# Side-chain replacements in a nanobody against a Methylobacterium glyoxalase

The nanobody covers a surface of the glyoxalase from Methylobacterium sp. Leaf86 that is built from strands and adjoining loops, mixing aliphatic and aromatic side chains with several arginines. All structures and binding outcomes described here come from computational prediction, not from measurement.

Target sequence: MNGDVGSTGGAILDHIEFAVADAERSRRFYEGALGSLGISVVIRLGPERSRTGGTRYGMGQDGYPRIWFHDGEAPGTPIHLALATSKRDIVNAFHRAALAAGGIDNGAPGIREQYHPSYYAAFVRDPDGNNIEVVCQVSN

Starting nanobody: EVQLVESGGGQVETGGSLRLSCQASGSGVDEYTYAWFRQRPGKEREFVATIVNDDGSTTYGSSVKGRFTISRDNAKSTVYLQMNSLKPEDTAVYYCYALLVLKRSWGQGTQVTVSS

This is the structural model for those sequences.
């Protein structure tokens, strides 16, 4: 079996996909916001490969598109997506980069004691109001 | 379905240069995103570089950024990896990779050996 580098083997989520109002706007936001996690666009698909007739983008860190978004239909109710990292510095870098990319602050980097003492996270709203979280749960 | 055949591997001295080629064949080859991965001795396969379908955007692994360049020639259905300033730690089998939607395709690999 030829697995790709960085395969999560056994993970329940293979990928996710959600609707956005403007795929190019979301591409600019997510490329800016998720760079600290090593996540970038790995594939763009045009109308001929889209249920909605819009553009689809797939993003990932290991050459496989794990996070997809598309336009050509109305966005649904905003979702909450949490991405994991093992380093608090990456949480901090995410928050700075996501705000610089035009996101709306929804929680500065810090401990969220209501979850547990090692839950270090930041939150930013994307252009469609989705709550994007990066969290590090590694003990300090 | 795409088939990928790598070539251009070989032995080169530290500081030298080498260009790998990946010939893609099959239907829809222009629609694919292409990448290079490598597997160093005793290590897991790791990402080297990607060139995104459509707009040709490129991304590089941190250990090769500034030294390696990925490019494609659509007229020849060929993807290249230009490797400059080679180091012994670049010794690996280099694999061409193609992606369309969720389908991953791999070449058989080409050996690059960088001698001290």
């Amino acid at each position: 079996m030829n697995g790709d580098v960085g395969s999560t083997g056994g993970a329940i989520l293979d990928h996710i996909e959600f609707a956005v109002a403007d795929a190019e706007r979301s591409r600019r936001f997510y490329e800016g916001a998720l760079g600290s996690l090593g996540i970038s666009v790995v594939i763009r698909l045009g109308p001929e490969r889209s249920r909605t007739g819009g553009t689809r983008y797939g993003m990932g860190q290991d050459g496989y598109p794990r996070i997809w978004f598309h336009d050509g239909e109305a966005p649904g109710t905003p979702i909450h997506l949490a991405l994991a990292t093992s380093k608090r510095d990456i949480v901090n870098a995410f928050h700075r980069a996501a705000l610089a990319a035009g996101g709306i602050d929804n929680g500065a980097p810090g401990i969220r004691e209501q979850y547990h003492p090692s839950y270090y996270a930041a939150f930013v709203r994307d252009p469609d109001g989705n709550n994007i979280e990066v969290v590090c749960q590694v003990s300090n | 379905e795409v088939q990928l055949v790598e070539s251009g591997g070989g032995q080169v001295e530290t500081g030298g240069s080498l260009r790998l080629s990946c010939q893609a064949s099959g239907s829809g080859v222009d629609e694919y995103t292409y990448a290079w991965f490598r597997q160093r001795p005793g290590k897991e396969r790791e990402f080297v570089a990607t060139i995104v379908n459509d707009d040709g955007s490129t991304t590089y692994g941190s250990s090769v950024k500034g030294r390696f360049t990925i490019s494609r020639d659509n007229a020849k259905s060929t993807v290249y990896l230009q490797m400059n300033s080679l180091k012994p730690e670049d010794t690996a089998v280099y694999y061409c990779y193609a992606l369309l939607v969720l389908k991953r395709s791999w070449g058989q690999g080409t050996q690059v050996t960088v001698s001290s």

Residues are numbered sequentially along each chain, without an antibody numbering scheme. Each step makes replacements in the nanobody and is compared with the template, the best design up to that point.

## Y97S/L99Y

Judged against the template, Y97S/L99Y confers greatly diminished predicted binding. In CDR3, Y97 lies against target G63 and hydrogen-bonds to its backbone, whereas serine makes no lasting contact. Y99 meets target I43 and P65 as leucine did, but binder L102 loses its packing with target Y64 and W68. Either replacement could be responsible.

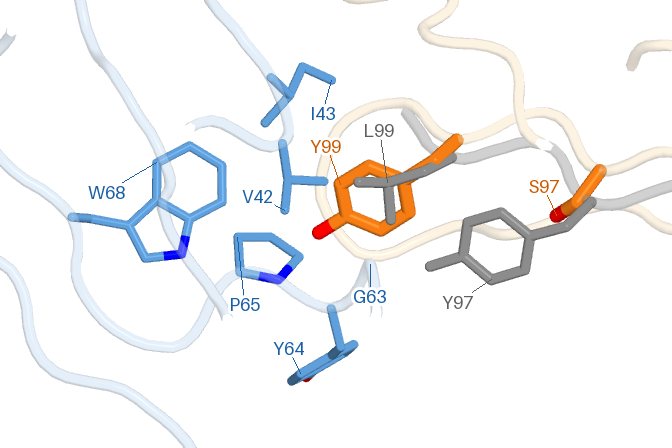
Y97S/L99Y near target I43, G63 and P65, with old side chains gray, new ones orange and target residues blue. Each close-up shows one of several predicted models, with close polar atoms joined by dashes; the text goes by what most predictions agree on, which may be fewer bonds.

## L102Y/R104S

Versus the template, the L102Y/R104S variant is predicted to be much the weaker binder. Y102 keeps the leucine's contacts with target H15, Y64 and W68 and adds hydrogen bonds to H15 and W68. Further along CDR3, however, serine gives up the salt bridge from R104 to target D4 and its packing on Y64, which may outweigh those gains.

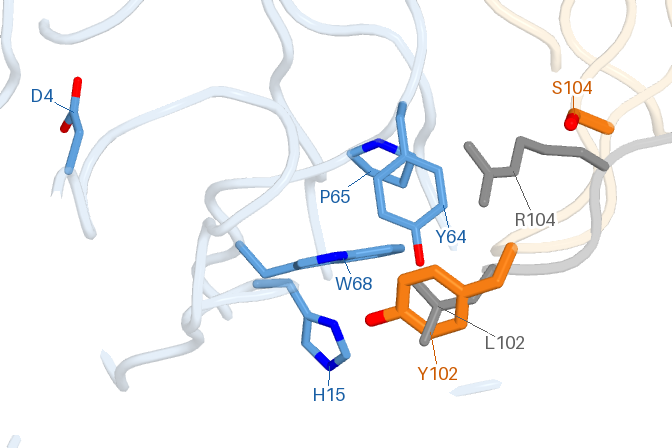
L102Y/R104S with target D4, H15, Y64 and W68.

## L100I/L102Q

The modelled interface after L100I/L102Q is more stable, and this variant becomes the template. I100 rests against target R49 as leucine did. Q102 remains among target H15, Y64 and W68, while its amide allows hydrogen bonds to W68 and the P65 backbone. This suggests that the aromatic site has polar groups that leucine leaves unsatisfied.

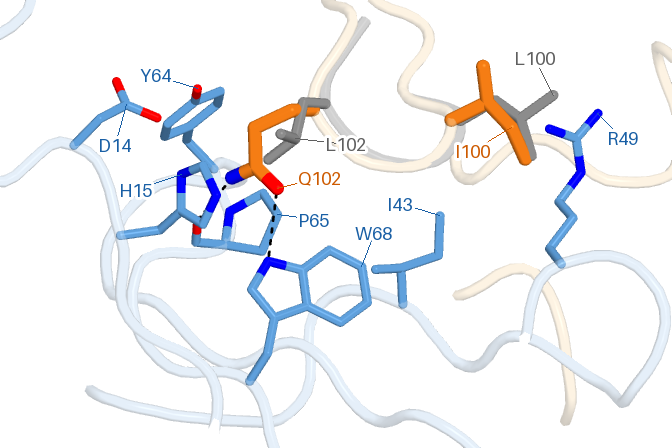
L100I/L102Q with target H15, R49, Y64, P65 and W68.

## Y97K/R104F

Y97K/R104F sharply reduces predicted binding relative to the template. Lysine only grazes target G6 and Y64, forfeiting the tyrosine's hold on target G63. F104 leaves Y64 for target D4 and G6. Although this removes a positive charge near target R66, any relief appears too small to offset the lost contacts.

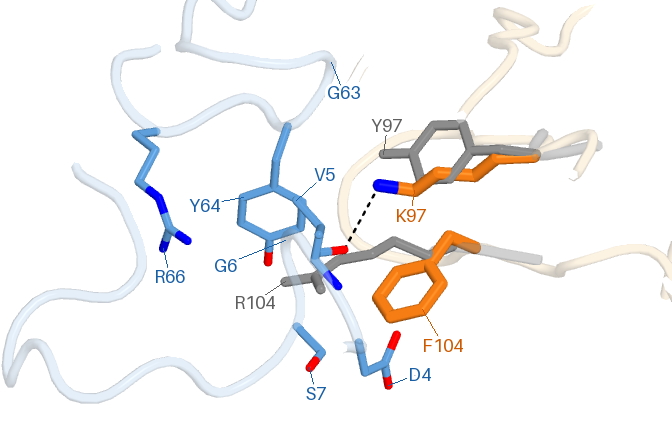
Y97K/R104F with target D4, G6, G63, Y64 and R66.

## T59K/L99V

The T59K/L99V variant is probably a stronger binder than the template in the prediction, and both replacements are carried forward. In CDR2, lysine merely brushes target S40, as threonine did. V99 touches target I43 and P65 more lightly than leucine, while binder T33 and I100 gain packing on I43. The smaller residue may let its neighbors settle closer, though the contacts offer no clear explanation.

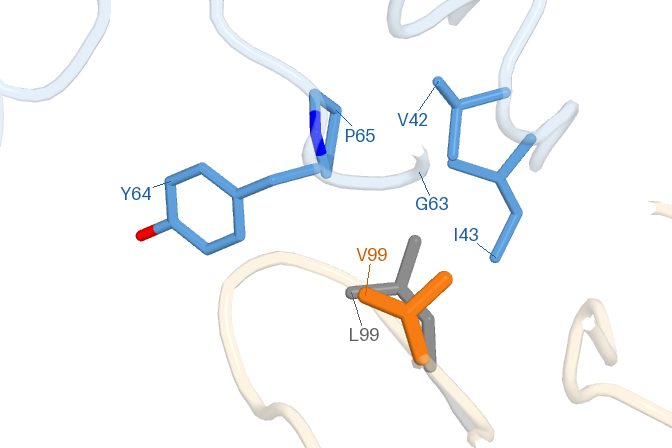
L99V with target V42, I43, G63 and P65.

## D54E/V101I

After D54E/V101I, the modelled interface is less stable than the template's. In CDR2, E54 keeps the salt bridge to target R44 but loses the aspartate's packing against it and approaches target E48, a possible source of repulsion. I101 packs against target L45, which valine only skims, without rescuing the pair.

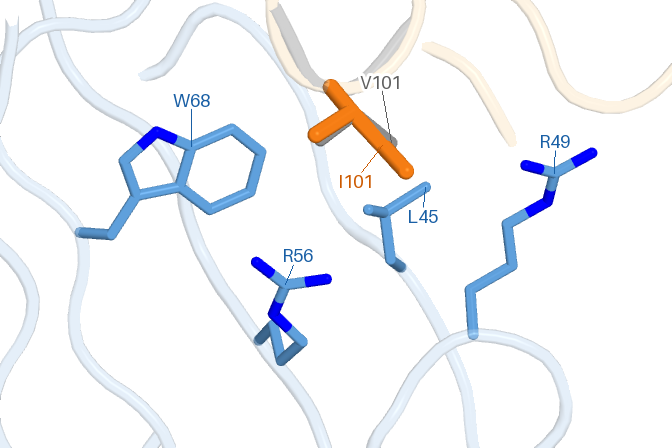
V101I with target L45, R49, R56 and W68.

## T33L/N53S

Compared with the template, T33L/N53S confers far poorer predicted binding. T33, in CDR1, hydrogen-bonds to the backbone of target V42 and packs on V42 and I43; leucine has no hydroxyl and retains only the I43 contact. S53 bonds to target R44, as asparagine did through the R44 backbone, but leaves I43. New backbone bonds nearby apparently cannot compensate for the altered grip on this strand.

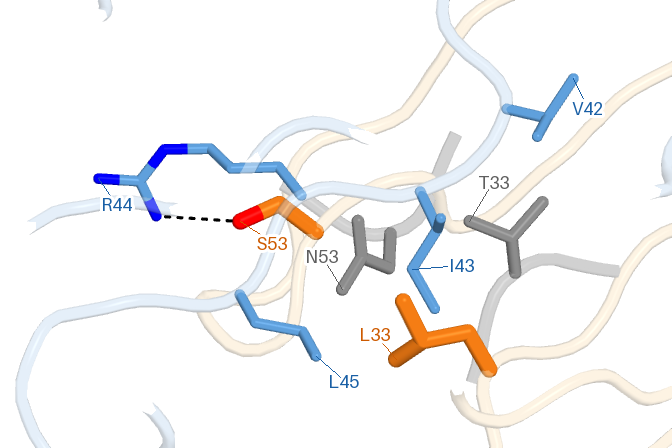
T33L/N53S with target V42, I43 and R44.

## V101G/Q102L

The V101G/Q102L variant is expected to bind much more weakly than the template. Glycine, like valine, makes only glancing contact. L102 still sits against target H15, Y64 and W68, but the glutamine's hydrogen bonds to Y64, W68 and the P65 backbone disappear. Their loss is a likely cause, and glycine may also loosen the loop.

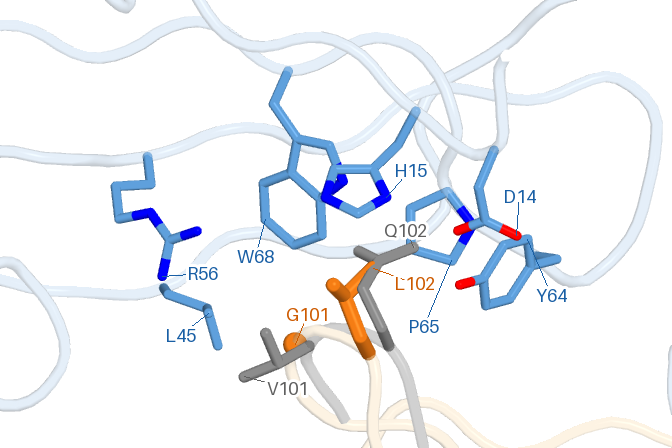
V101G/Q102L with target H15, L45, Y64, P65 and W68.

## V101D/Q102N

The predicted interface after V101D/Q102N is more stable, making this variant the new template. D101 forms a salt bridge with target R56, which valine scarcely reached. The shorter amide of N102 preserves the glutamine's packing and hydrogen bonds, and its backbone adds a bond to target Y64. Both changes plausibly contribute.

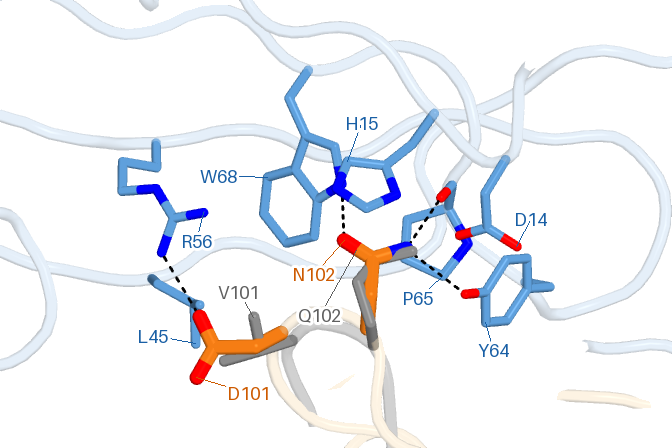
V101D/Q102N with target H15, R56, Y64, P65 and W68.

## D101N/R104F

Judged against the template, D101N/R104F greatly weakens predicted binding. N101 reduces the salt bridge with target R56 to a hydrogen bond. F104 packs on target N2 and Y64 but cannot pair with target D4 as arginine does. Charge pairing thus seems worth more here than the hydrophobic contacts the binder gains with target V5.

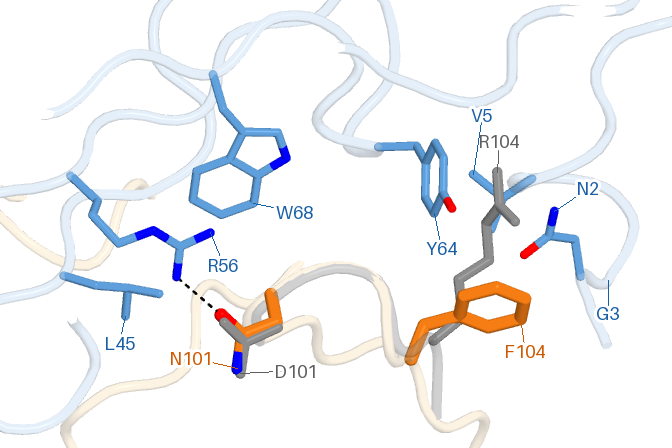
D101N/R104F with target N2, V5, R56 and Y64.

## V52Y/D101E

Versus the template, V52Y/D101E is computed to be a far weaker binder. E101 keeps the bridge to target R56, adds another to R49 and touches L45, so lost charge is not the cause. In CDR2, Y52 retains target V41 but loses V42. Binder T33 also loses its V42 packing, and binder K59 loses bonds it makes in the template to the backbone of target G38 and Q61. The bulky ring may displace CDR2, although a cost from the longer acid cannot be excluded.

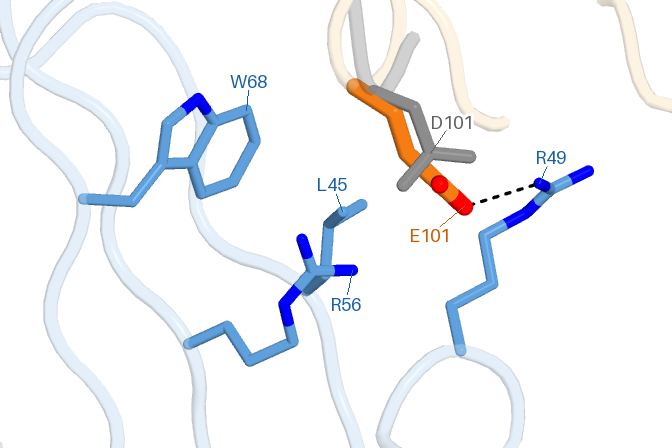
D101E with target L45, R49 and R56.

## T33H/V99D

With T33H/V99D, the modelled interface is much less stable than the template's, and the nanobody shifts on the target. H33 keeps the threonine's contacts and reaches target G63, while binder Y97 loses its hold on that residue. D99 stays against target P65, placing a charge where valine offered a nonpolar surface. Crowding by histidine or partial burial of the acid could explain the result.

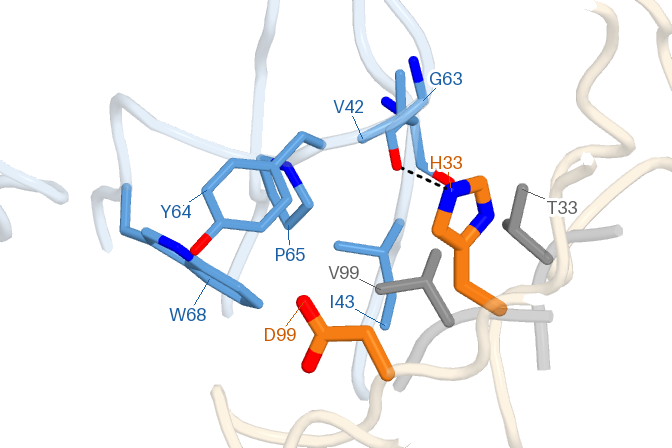
T33H/V99D with target V42, I43, G63 and P65.

## N53Q/I100A

N53Q/I100A confers much poorer predicted binding than the template, and the nanobody cannot be placed reliably. In the template, N53 touches target I43 and bonds to the R44 backbone, while I100 spans target I43, L45 and R49. A longer amide might miss that bond and alanine offers little packing, but these explanations remain conjectural.

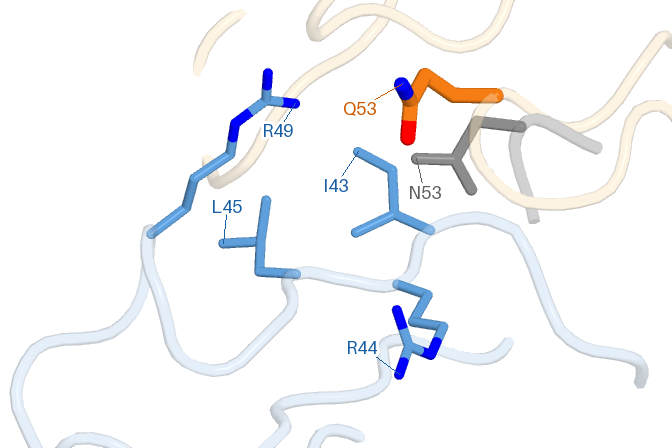
N53Q with target I43, R44, L45 and R49.

## D101I/N102F

The D101I/N102F variant is predicted to bind far more weakly than the template. I101 exchanges the salt bridge to target R56 for packing on L45. F102 contacts target H15, Y64 and W68 but makes none of the asparagine's hydrogen bonds, suggesting that nonpolar contact alone serves this region poorly.

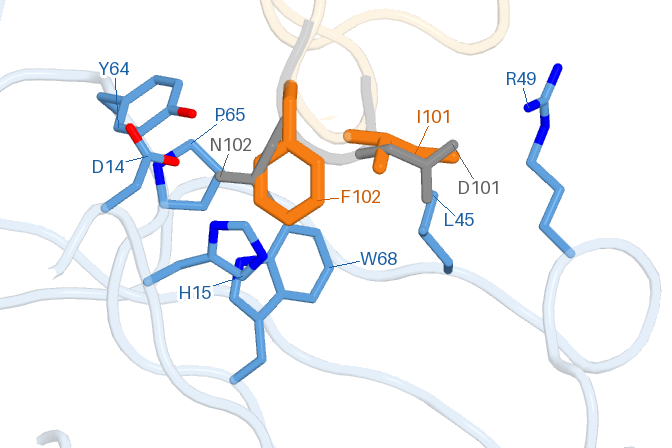
D101I/N102F with target H15, L45, Y64 and W68.

## D101V/N102L

The computed interface after D101V/N102L is much less stable than the template's. Both positions return to their starting residues: V101 touches target L45 instead of pairing with R56, and L102 packs among the target's aromatics without hydrogen bonds. This supports the joint value of the acid and amide without separating their contributions.

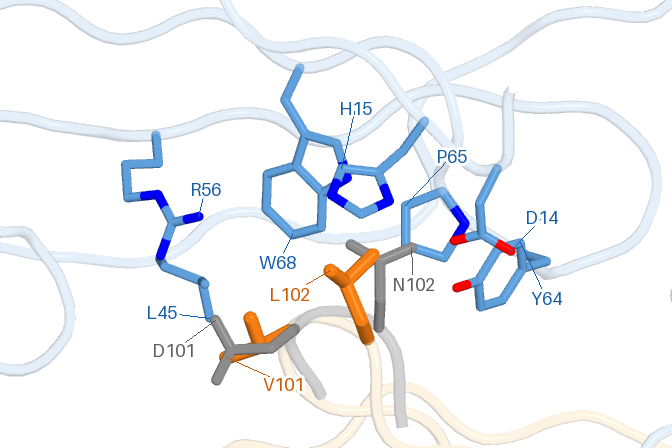
D101V/N102L with target H15, L45, R56, Y64 and W68.

## The resulting design

The best design carries T59K/L99V/L100I/V101D/L102N. Its interface is modelled with confidence, and its predicted binding is far better than that of the starting nanobody.

Final nanobody: EVQLVESGGGQVETGGSLRLSCQASGSGVDEYTYAWFRQRPGKEREFVATIVNDDGSTKYGSSVKGRFTISRDNAKSTVYLQMNSLKPEDTAVYYCYAVIDNKRSWGQGTQVTVSS

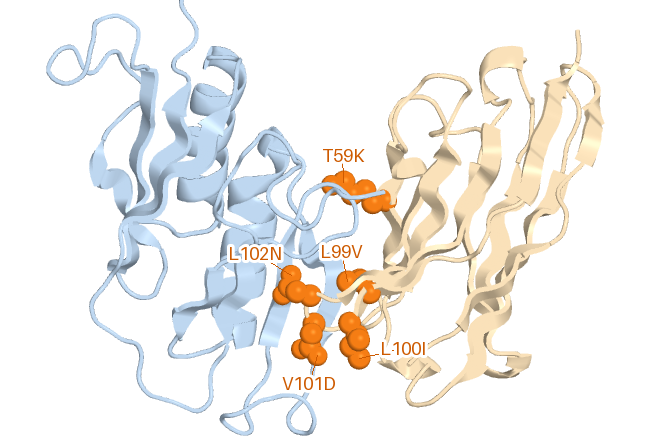
The final complex, with the target pale blue, the binder pale orange and side chains that differ from the start as orange spheres.

## What the target asks of a binder

Because replacements were made in pairs, preferences at single positions are inferences. In CDR3, the predictions favor an amide at 102, packed among target H15, Y64 and W68 and bonded to W68 and the P65 backbone, beside an aspartate at 101 facing target R56. They also favor keeping binder Y97 against target G63 and binder R104 near target D4, with valine at 99 against target P65 and isoleucine at 100 across target I43, L45 and R49.

Along the target strand from V41 to R44, the favored binder residues are compact: T33 and N53 for backbone hydrogen bonds, V52 for packing and D54 for pairing with R44. Binder K59 reaches backbone groups in the neighboring target loops.

The predictions argue against purely nonpolar residues at 101 and 102, removal of Y97 or R104, a charge at 99, and larger side chains at 33 and 52, even when these create new contacts.